Reshaping a nanobody against a bacterial nucleotidyltransferase

The nanobody covers a mostly helical surface of a bacterial nucleotidyltransferase, where stretches near the two ends of the chain present hydrophobic side chains among lysines and glutamates. All structures and outcomes here are predictions from models, and none has been checked by experiment.

Target sequence: MYKRDWRLFLMEILESINKIEKYTENIKSFEDFLLDSKTVDAVIRNLEIIGEAAGKIPEEIRNKANNIQWRQIIGLRNRLIHGYFAIDIAIVWEILQKDMPELKKNLLENFYSDIENLK

Starting nanobody: QVQLVESGGGLAKPGGSLRLSCVATGTIDSDNIMGWYRQAPGKDRELVAEIFFTGKIKYADSVKGRFTISRDDAKNAVYLQMSDLKSEDTAVYYCNIVLLLSSDRPVGLRRYWGQGTRVTVSS

Here is the predicted structure of the unmutated complex.
Amino acid sequence: MYKRDWRLFLMEILESINKIEKYTENIKSFEDFLLDSKTVDAVIRNLEIIGEAAGKIPEEIRNKANNIQWRQIIGLRNRLIHGYFAIDIAIVWEILQKDMPELKKNLLENFYSDIENLK
Amino acid sequence: QVQLVESGGGLAKPGGSLRLSCVATGTIDSDNIMGWYRQAPGKDRELVAEIFFTGKIKYADSVKGRFTISRDDAKNAVYLQMSDLKSEDTAVYYCNIVLLLSSDRPVGLRRYWGQGTRVTVSS
């Protein structure tokens, strides 16, 4: 198994986090976020990308960073959907305020040296 | 473009102290990792200490309890307080910064190095 494949999925997660940060850098409240449906849609798309990329990382690599809530991240799409009809935008906002910064912190603290030499 | 300027190296006696300083200039993203490596004559460069933008700190086992790393984000500076110096601490000390280059597509991690400052510990 090639070590470089899983590092590319880590970089994909970081890229999507970076995009979300850029999209929301000037949004300071939940009400402003809720009213910006284009930004909400872009954020949700990137959260889905994060979950899919996390699911492609081998379990043995995920176990090296047991302080990361991998199952919650991999199931992120299901966490966003409540029932048949709607994504709960308040849950998206909570993820941006708490879970996403924690994920970025833990990814860099556990893996920065593994991905430093990628381009 | 990033430049790192170290200062504070010099001559110390065993048991003494020195404080190294390093200031980064240029375009510095806030989500960075700053640190100190050292290279003794005839040896490979090795990690001494690093400090993440999150406040997490890592030390080499050989300096744990004797050296303290800290950072000043307003100045883009990192410091290494060296105490209880030993002859084996003699080396060139290199400041470094790892940047998450958020403007790159895809994003990348890049490491930049200072020119080094010499620390000599001798009786």

Numbering runs sequentially along each chain, without an antibody scheme, and swaps are always in the binder. At the start, binder I33, E50, F52, V98 and L109 gather around target Y112. Binder T54 hydrogen-bonds to target E109, while binder D31 and R111 form salt bridges with target K104 and E116, respectively.

What happens with D31→G, S102→Y and P106→K? The modelled interaction gets much weaker. D31 in CDR1 loses the charge that paired with target K104, while the two CDR3 positions had only grazed target N18 and E15. The variant cannot be placed reliably on the target, so its new contacts are unknown.

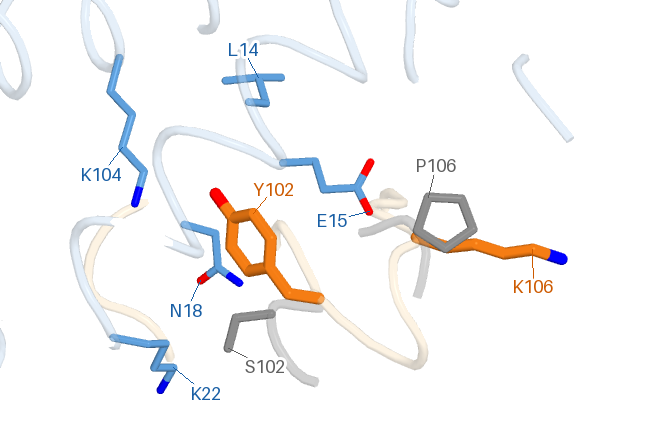
S102→Y and P106→K near target E15, N18 and K22, with old side chains gray, new ones orange and target residues blue. In every panel, a dashed line is a polar contact in that particular model; the discussion ignores those that don't recur across predictions.

How do D31→N and T54→Y fare? Predicted affinity decreases sharply, and no dependable binding mode emerges. Asparagine cannot keep the salt bridge to target K104, and tyrosine may be too large for the CDR2 spot where threonine bonded to target E109.

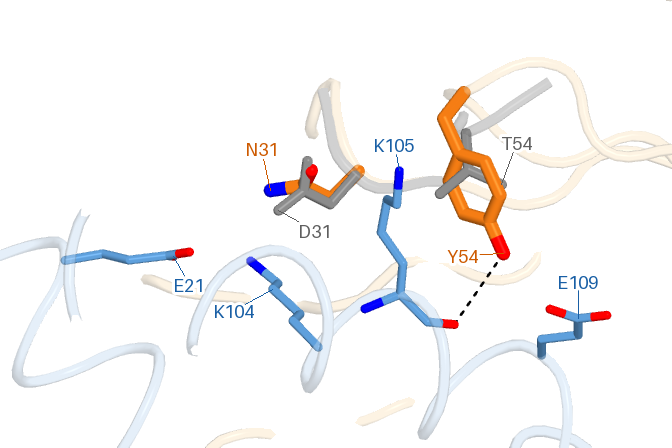
D31→N and T54→Y beside target E21, K104, K105 and E109.

What about G108→N with R111→T in CDR3? This is a poorer predicted binder, with an uncertain placement. G108 only skimmed target M11 and K119, whereas R111 paired with target E116. A short, neutral threonine cannot replace that salt bridge, which may account for the decline.

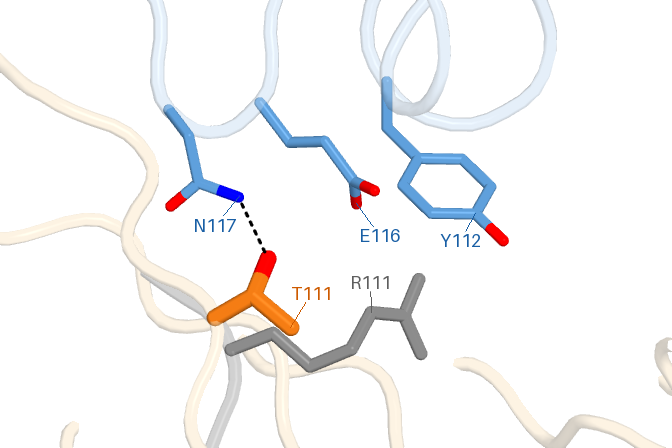
R111→T beside target Y112, E116 and N117.

Where do I33→A, P106→L and R110→H lead? The variant is far inferior by the score, and the model finds no convincing fit. P106 and R110 were marginal to the interface, but I33 in CDR1 lay against target Y112, and alanine would cover less of that ring.

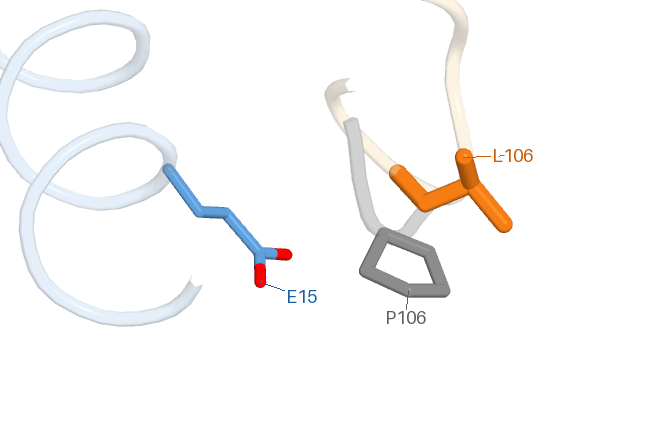
P106→L near target E15.

What comes of F52→R, R105→W and P106→N? Predicted affinity falls steeply, leaving no trustworthy complex to inspect. Tryptophan removes a positive charge near target K19, and P106 hardly met the target. F52 in CDR2, however, rested on target E109 and Y112, and its ring is gone. The effects cannot be separated.

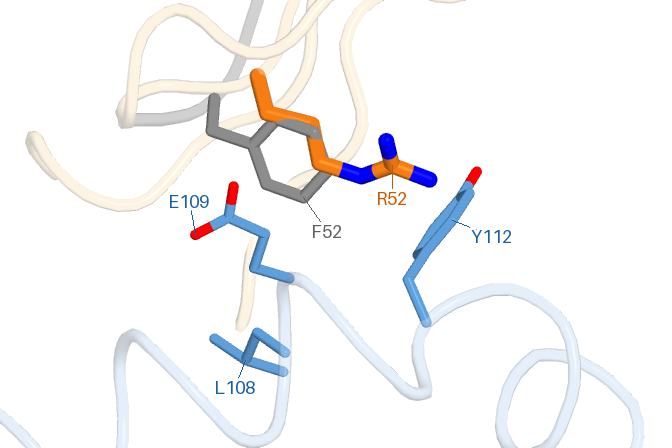
F52→R among target L108, E109 and Y112.

How does the design respond to P106→R and G108→R? The modelled interaction gets stronger, making this the best design so far. R106 brushes target E15 as proline did, and R108 adds a faint touch on target L118 to those on M11 and K119. Such light contacts do not explain the gain.

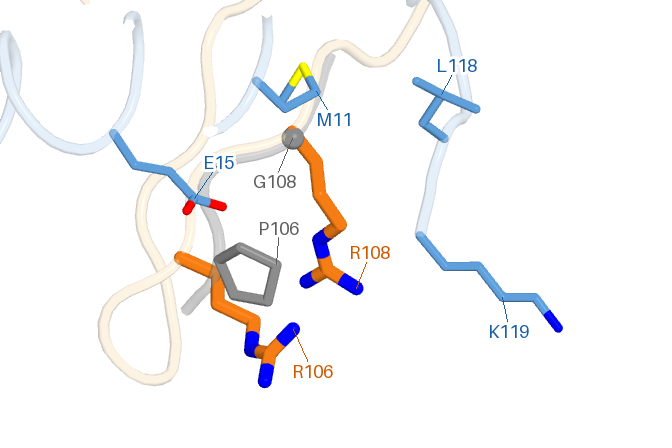
G108→R and P106→R near target M11, E15, L118 and K119.

With both arginines in place, what do F52→Y, K56→Y and R106→K do? They give a much poorer predicted binder with no settled position. F52 and K56 both lay against target E109, so two tyrosines might crowd that spot, and one removes a favorable positive charge. R106→K keeps its charge at the interface's edge.

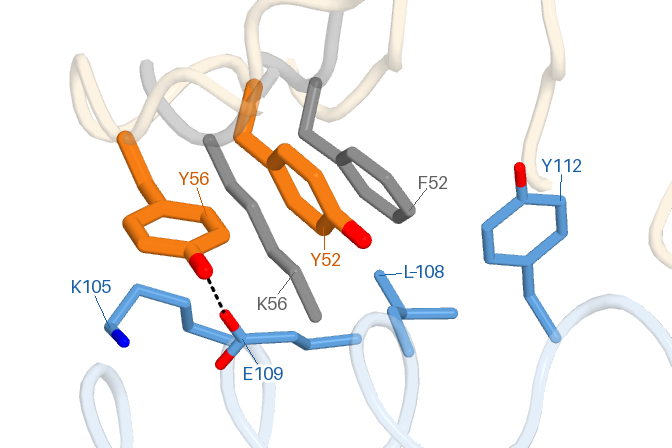
F52→Y and K56→Y around target K105, L108, E109 and Y112.

What is the effect of R105→Y with R111→N? The modelled interaction weakens greatly, and the binding geometry becomes unclear. R105 had no lasting contact in the best design so far, so suspicion falls on losing the salt bridge from R111 to target E116.

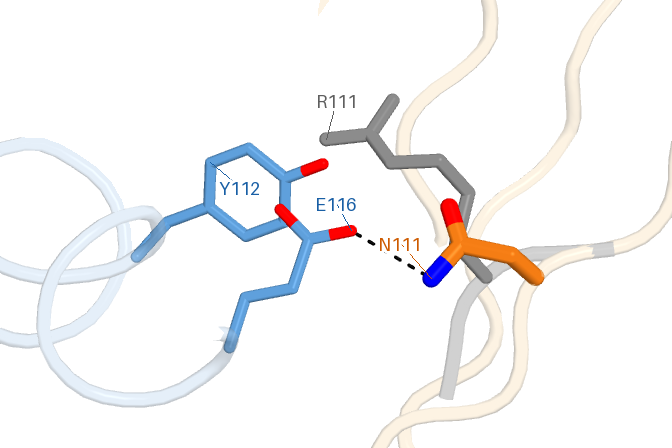
R111→N beside target Y112 and E116.

How do three aromatic swaps, T54→Y, L109→F and R111→Y, turn out? By the score they are far inferior, and no reliable arrangement is found. Binder L109 nestled against target L108, Y112 and I115, where a rigid ring may fit badly. The tyrosines also replace the side chains bonded to target E109 and E116, so three contacts are disturbed at once.

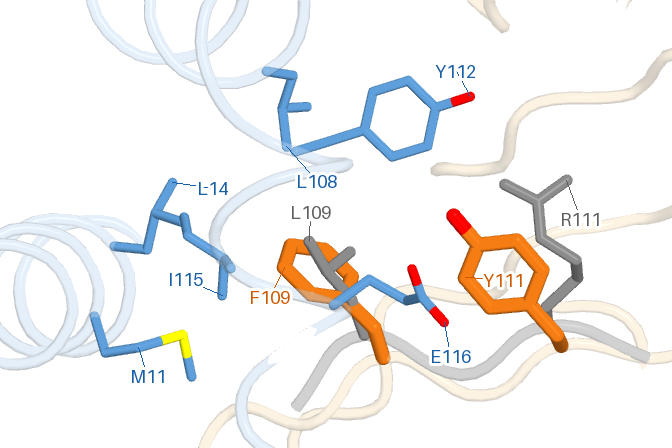
L109→F and R111→Y facing target L108, Y112, I115 and E116.

What follows from D31→N, L100→Y and R108→G? Predicted affinity decreases. N31 gives up the salt bridge to target K104 and leans on target L108, while G108 retains only a trace of contact with target M11. Y100 in CDR3 lies against target K104 and L108, and binder S103 and D104 gain bonds to target N18 and K22. These additions apparently fail to offset the losses.

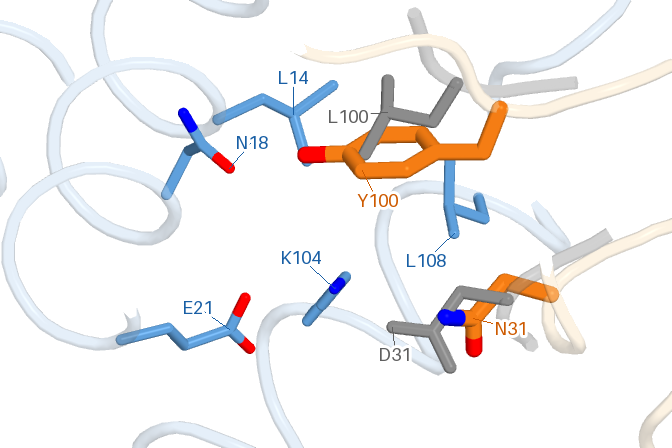
D31→N and L100→Y near target N18, E21, K104 and L108.

What do F53→S and R105→D bring? The variant is a better predicted binder and becomes the best design so far. S53 in CDR2 leaves target L108 and just grazes target K105. D105 lies along target K19 and forms a salt bridge with target K22, a lysine pair that plausibly suits an acid better than arginine. Binder D29 also gains a salt bridge to target K104, and binder L100 settles on target L14. Neither swap can be credited alone.

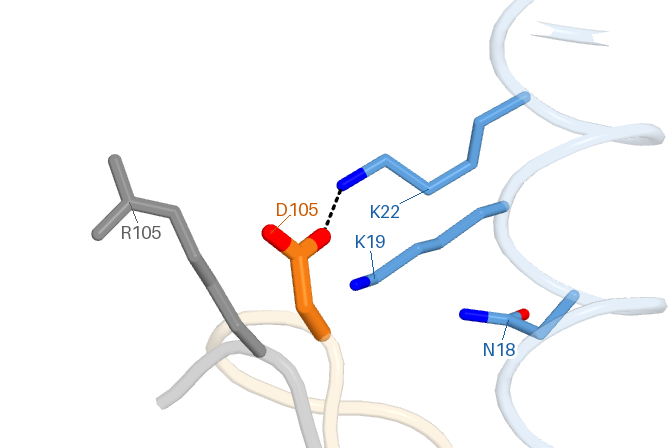
R105→D beside target N18, K19 and K22.

From there, how do K56→H, L100→N and D105→L perform? The modelled interaction gets far weaker, with no credible docking. Each swap changes the chemistry of a contact: histidine offers less charge to target E109, asparagine is polar beside target L14, and leucine cannot form a salt bridge with target K22.

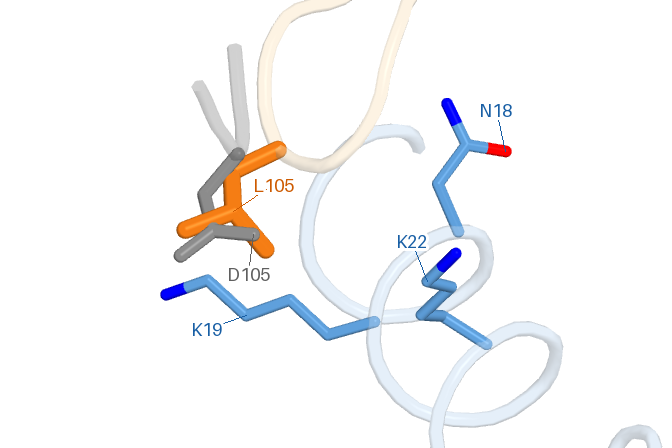
D105→L beside target N18, K19 and K22.

What about F52→E with S53→A? Predicted affinity drops heavily, and the placement is unresolved. S53 had little contact to lose, but glutamate replaces a ring that lay against target E109 and Y112. Repulsion from E109 is a likely contributor.

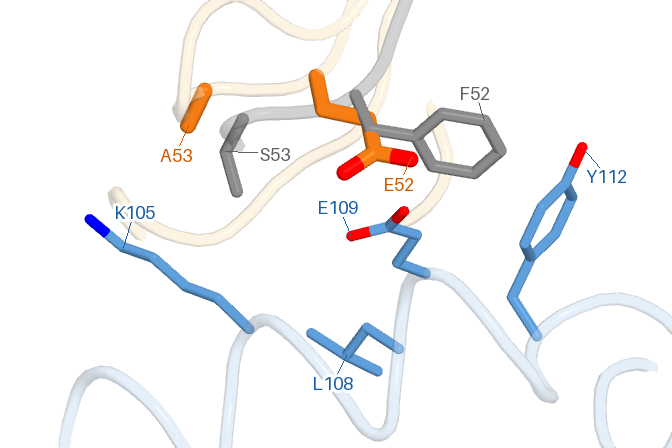
F52→E and S53→A near target K105, L108, E109 and Y112.

And F52→R with S53→V? This pair is inferior by the score. R52 makes a salt bridge with target E109, and V53 rests on target K105 and L108. However, position 52 no longer meets target Y112, binder E50 and V98 stop pressing against that ring, and binder K56 leaves target E109. The new salt bridge does not seem to repay these wider losses.

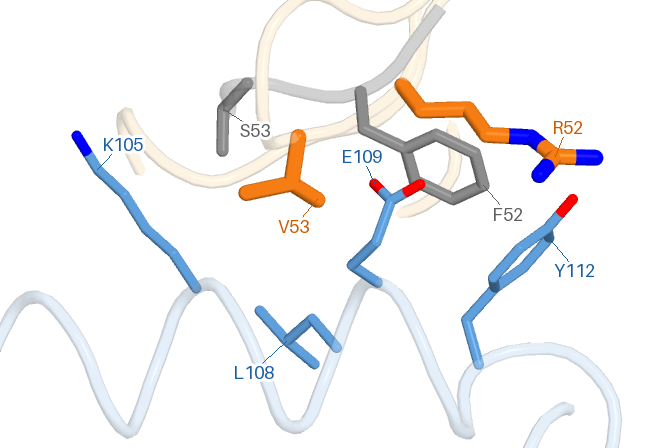
F52→R and S53→V near target K105, L108, E109 and Y112.

What results from K56→R and L109→A? The variant is a far poorer predicted binder, and its position is in doubt. Arginine preserves the charge beside target E109, whereas alanine removes most of the side chain that covered target Y112, I115 and E116. Lost hydrophobic contact is the likelier cause.

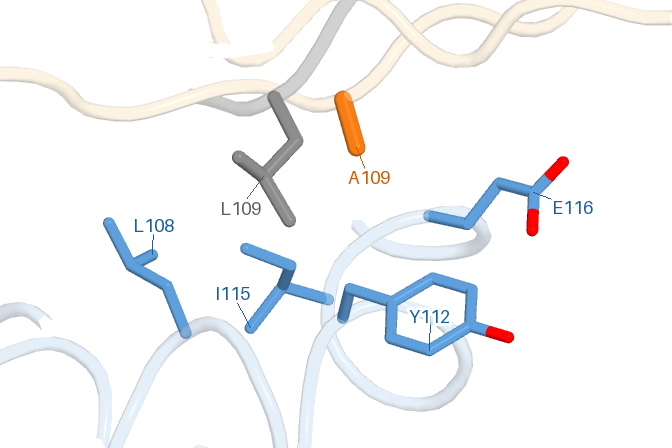
L109→A facing target L108, Y112, I115 and E116.

How do T54→S, S103→N and D104→G compare? Predicted affinity is essentially unchanged, and the swaps are not kept. S54 retains the hydrogen bond to target E109, suggesting that the hydroxyl matters more than threonine's methyl. N103 stays clear of the target, and G104 only brushes target N18 and K22. Binder K56 and V98 lose their contacts with target E109 and Y112, at no evident net cost.

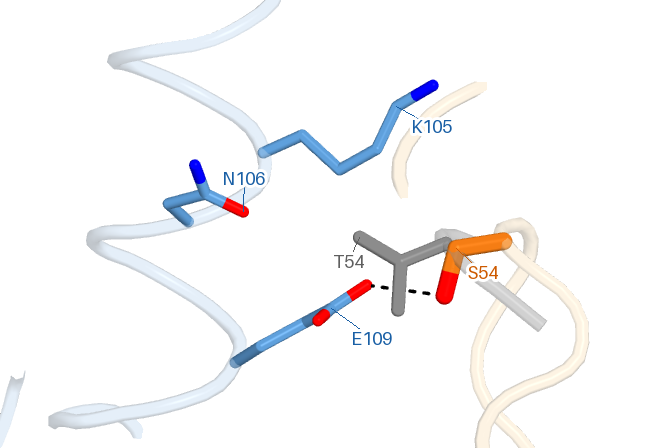
T54→S beside target K105, N106 and E109.

What happens when F52→K, T54→S and L101→V come together? Predicted affinity increases, and all three are kept. K52 leaves target Y112 but lies along target E109 and hydrogen-bonds to its backbone. S54 keeps its bond to E109, and the backbones of binder S53 and S54 add more. V101, like the leucine before it, has no stable contact. Binder L100 gains target K104 and L108, while binder D31 parts from K104 and binder K56 from E109. The richer bonding around E109 may explain the gain, though no swap is isolated.

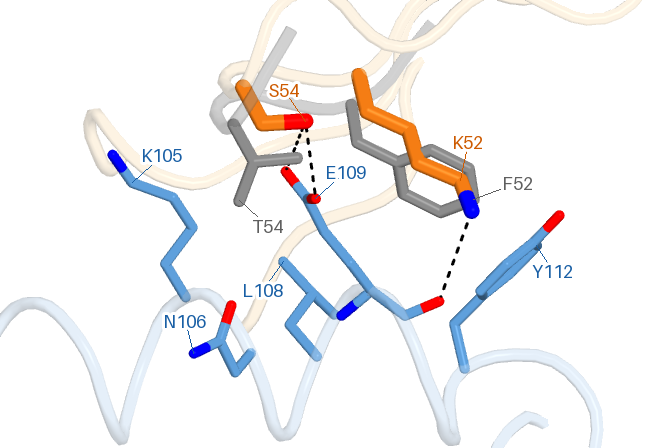
T54→S and F52→K around target K105, L108, E109 and Y112.

This variant is the best overall, carrying F52→K, F53→S, T54→S, L101→V, R105→D, P106→R and G108→R. It is a far better predicted binder than the start, and its interface is modelled with confidence.

Final nanobody: QVQLVESGGGLAKPGGSLRLSCVATGTIDSDNIMGWYRQAPGKDRELVAEIKSSGKIKYADSVKGRFTISRDDAKNAVYLQMSDLKSEDTAVYYCNIVLLVSSDDRVRLRRYWGQGTRVTVSS

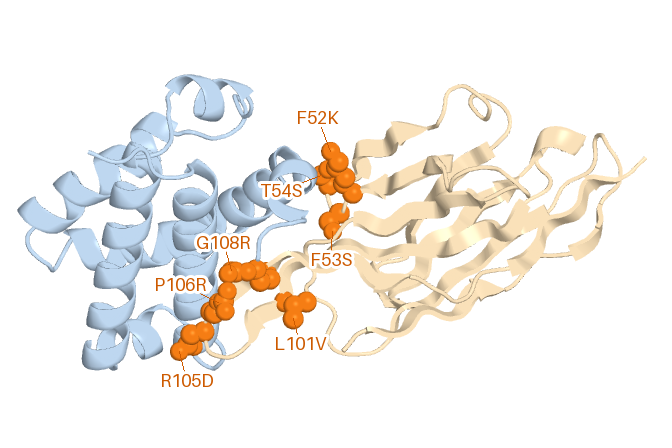
The whole final complex, with the target pale blue, the binder pale orange and the side chains that differ from the start as orange spheres.

The predictions favor hydrophobic cover for the target's nonpolar patches: binder I33 and L109 on target Y112, L109 also on target I115, and binder L100 and V107 on target L14. Around these, they favor matched polar partners. Binder R111 pairs with target E116, binder D29 with target K104, and binder E50 hydrogen-bonds to target Y112. An acid at binder 105 sits by target K19, and binder R108 bonds to the backbone of target K119. Target E109 is best served by lysine at binder 52 followed by two small serines.

The predictions disfavor variants that replace binder R111, shrink I33, shrink or enlarge L109, remove the charge of D31, or put an acid at 52 or tyrosine at 54. Because every variant combines swaps, these preferences remain inferences.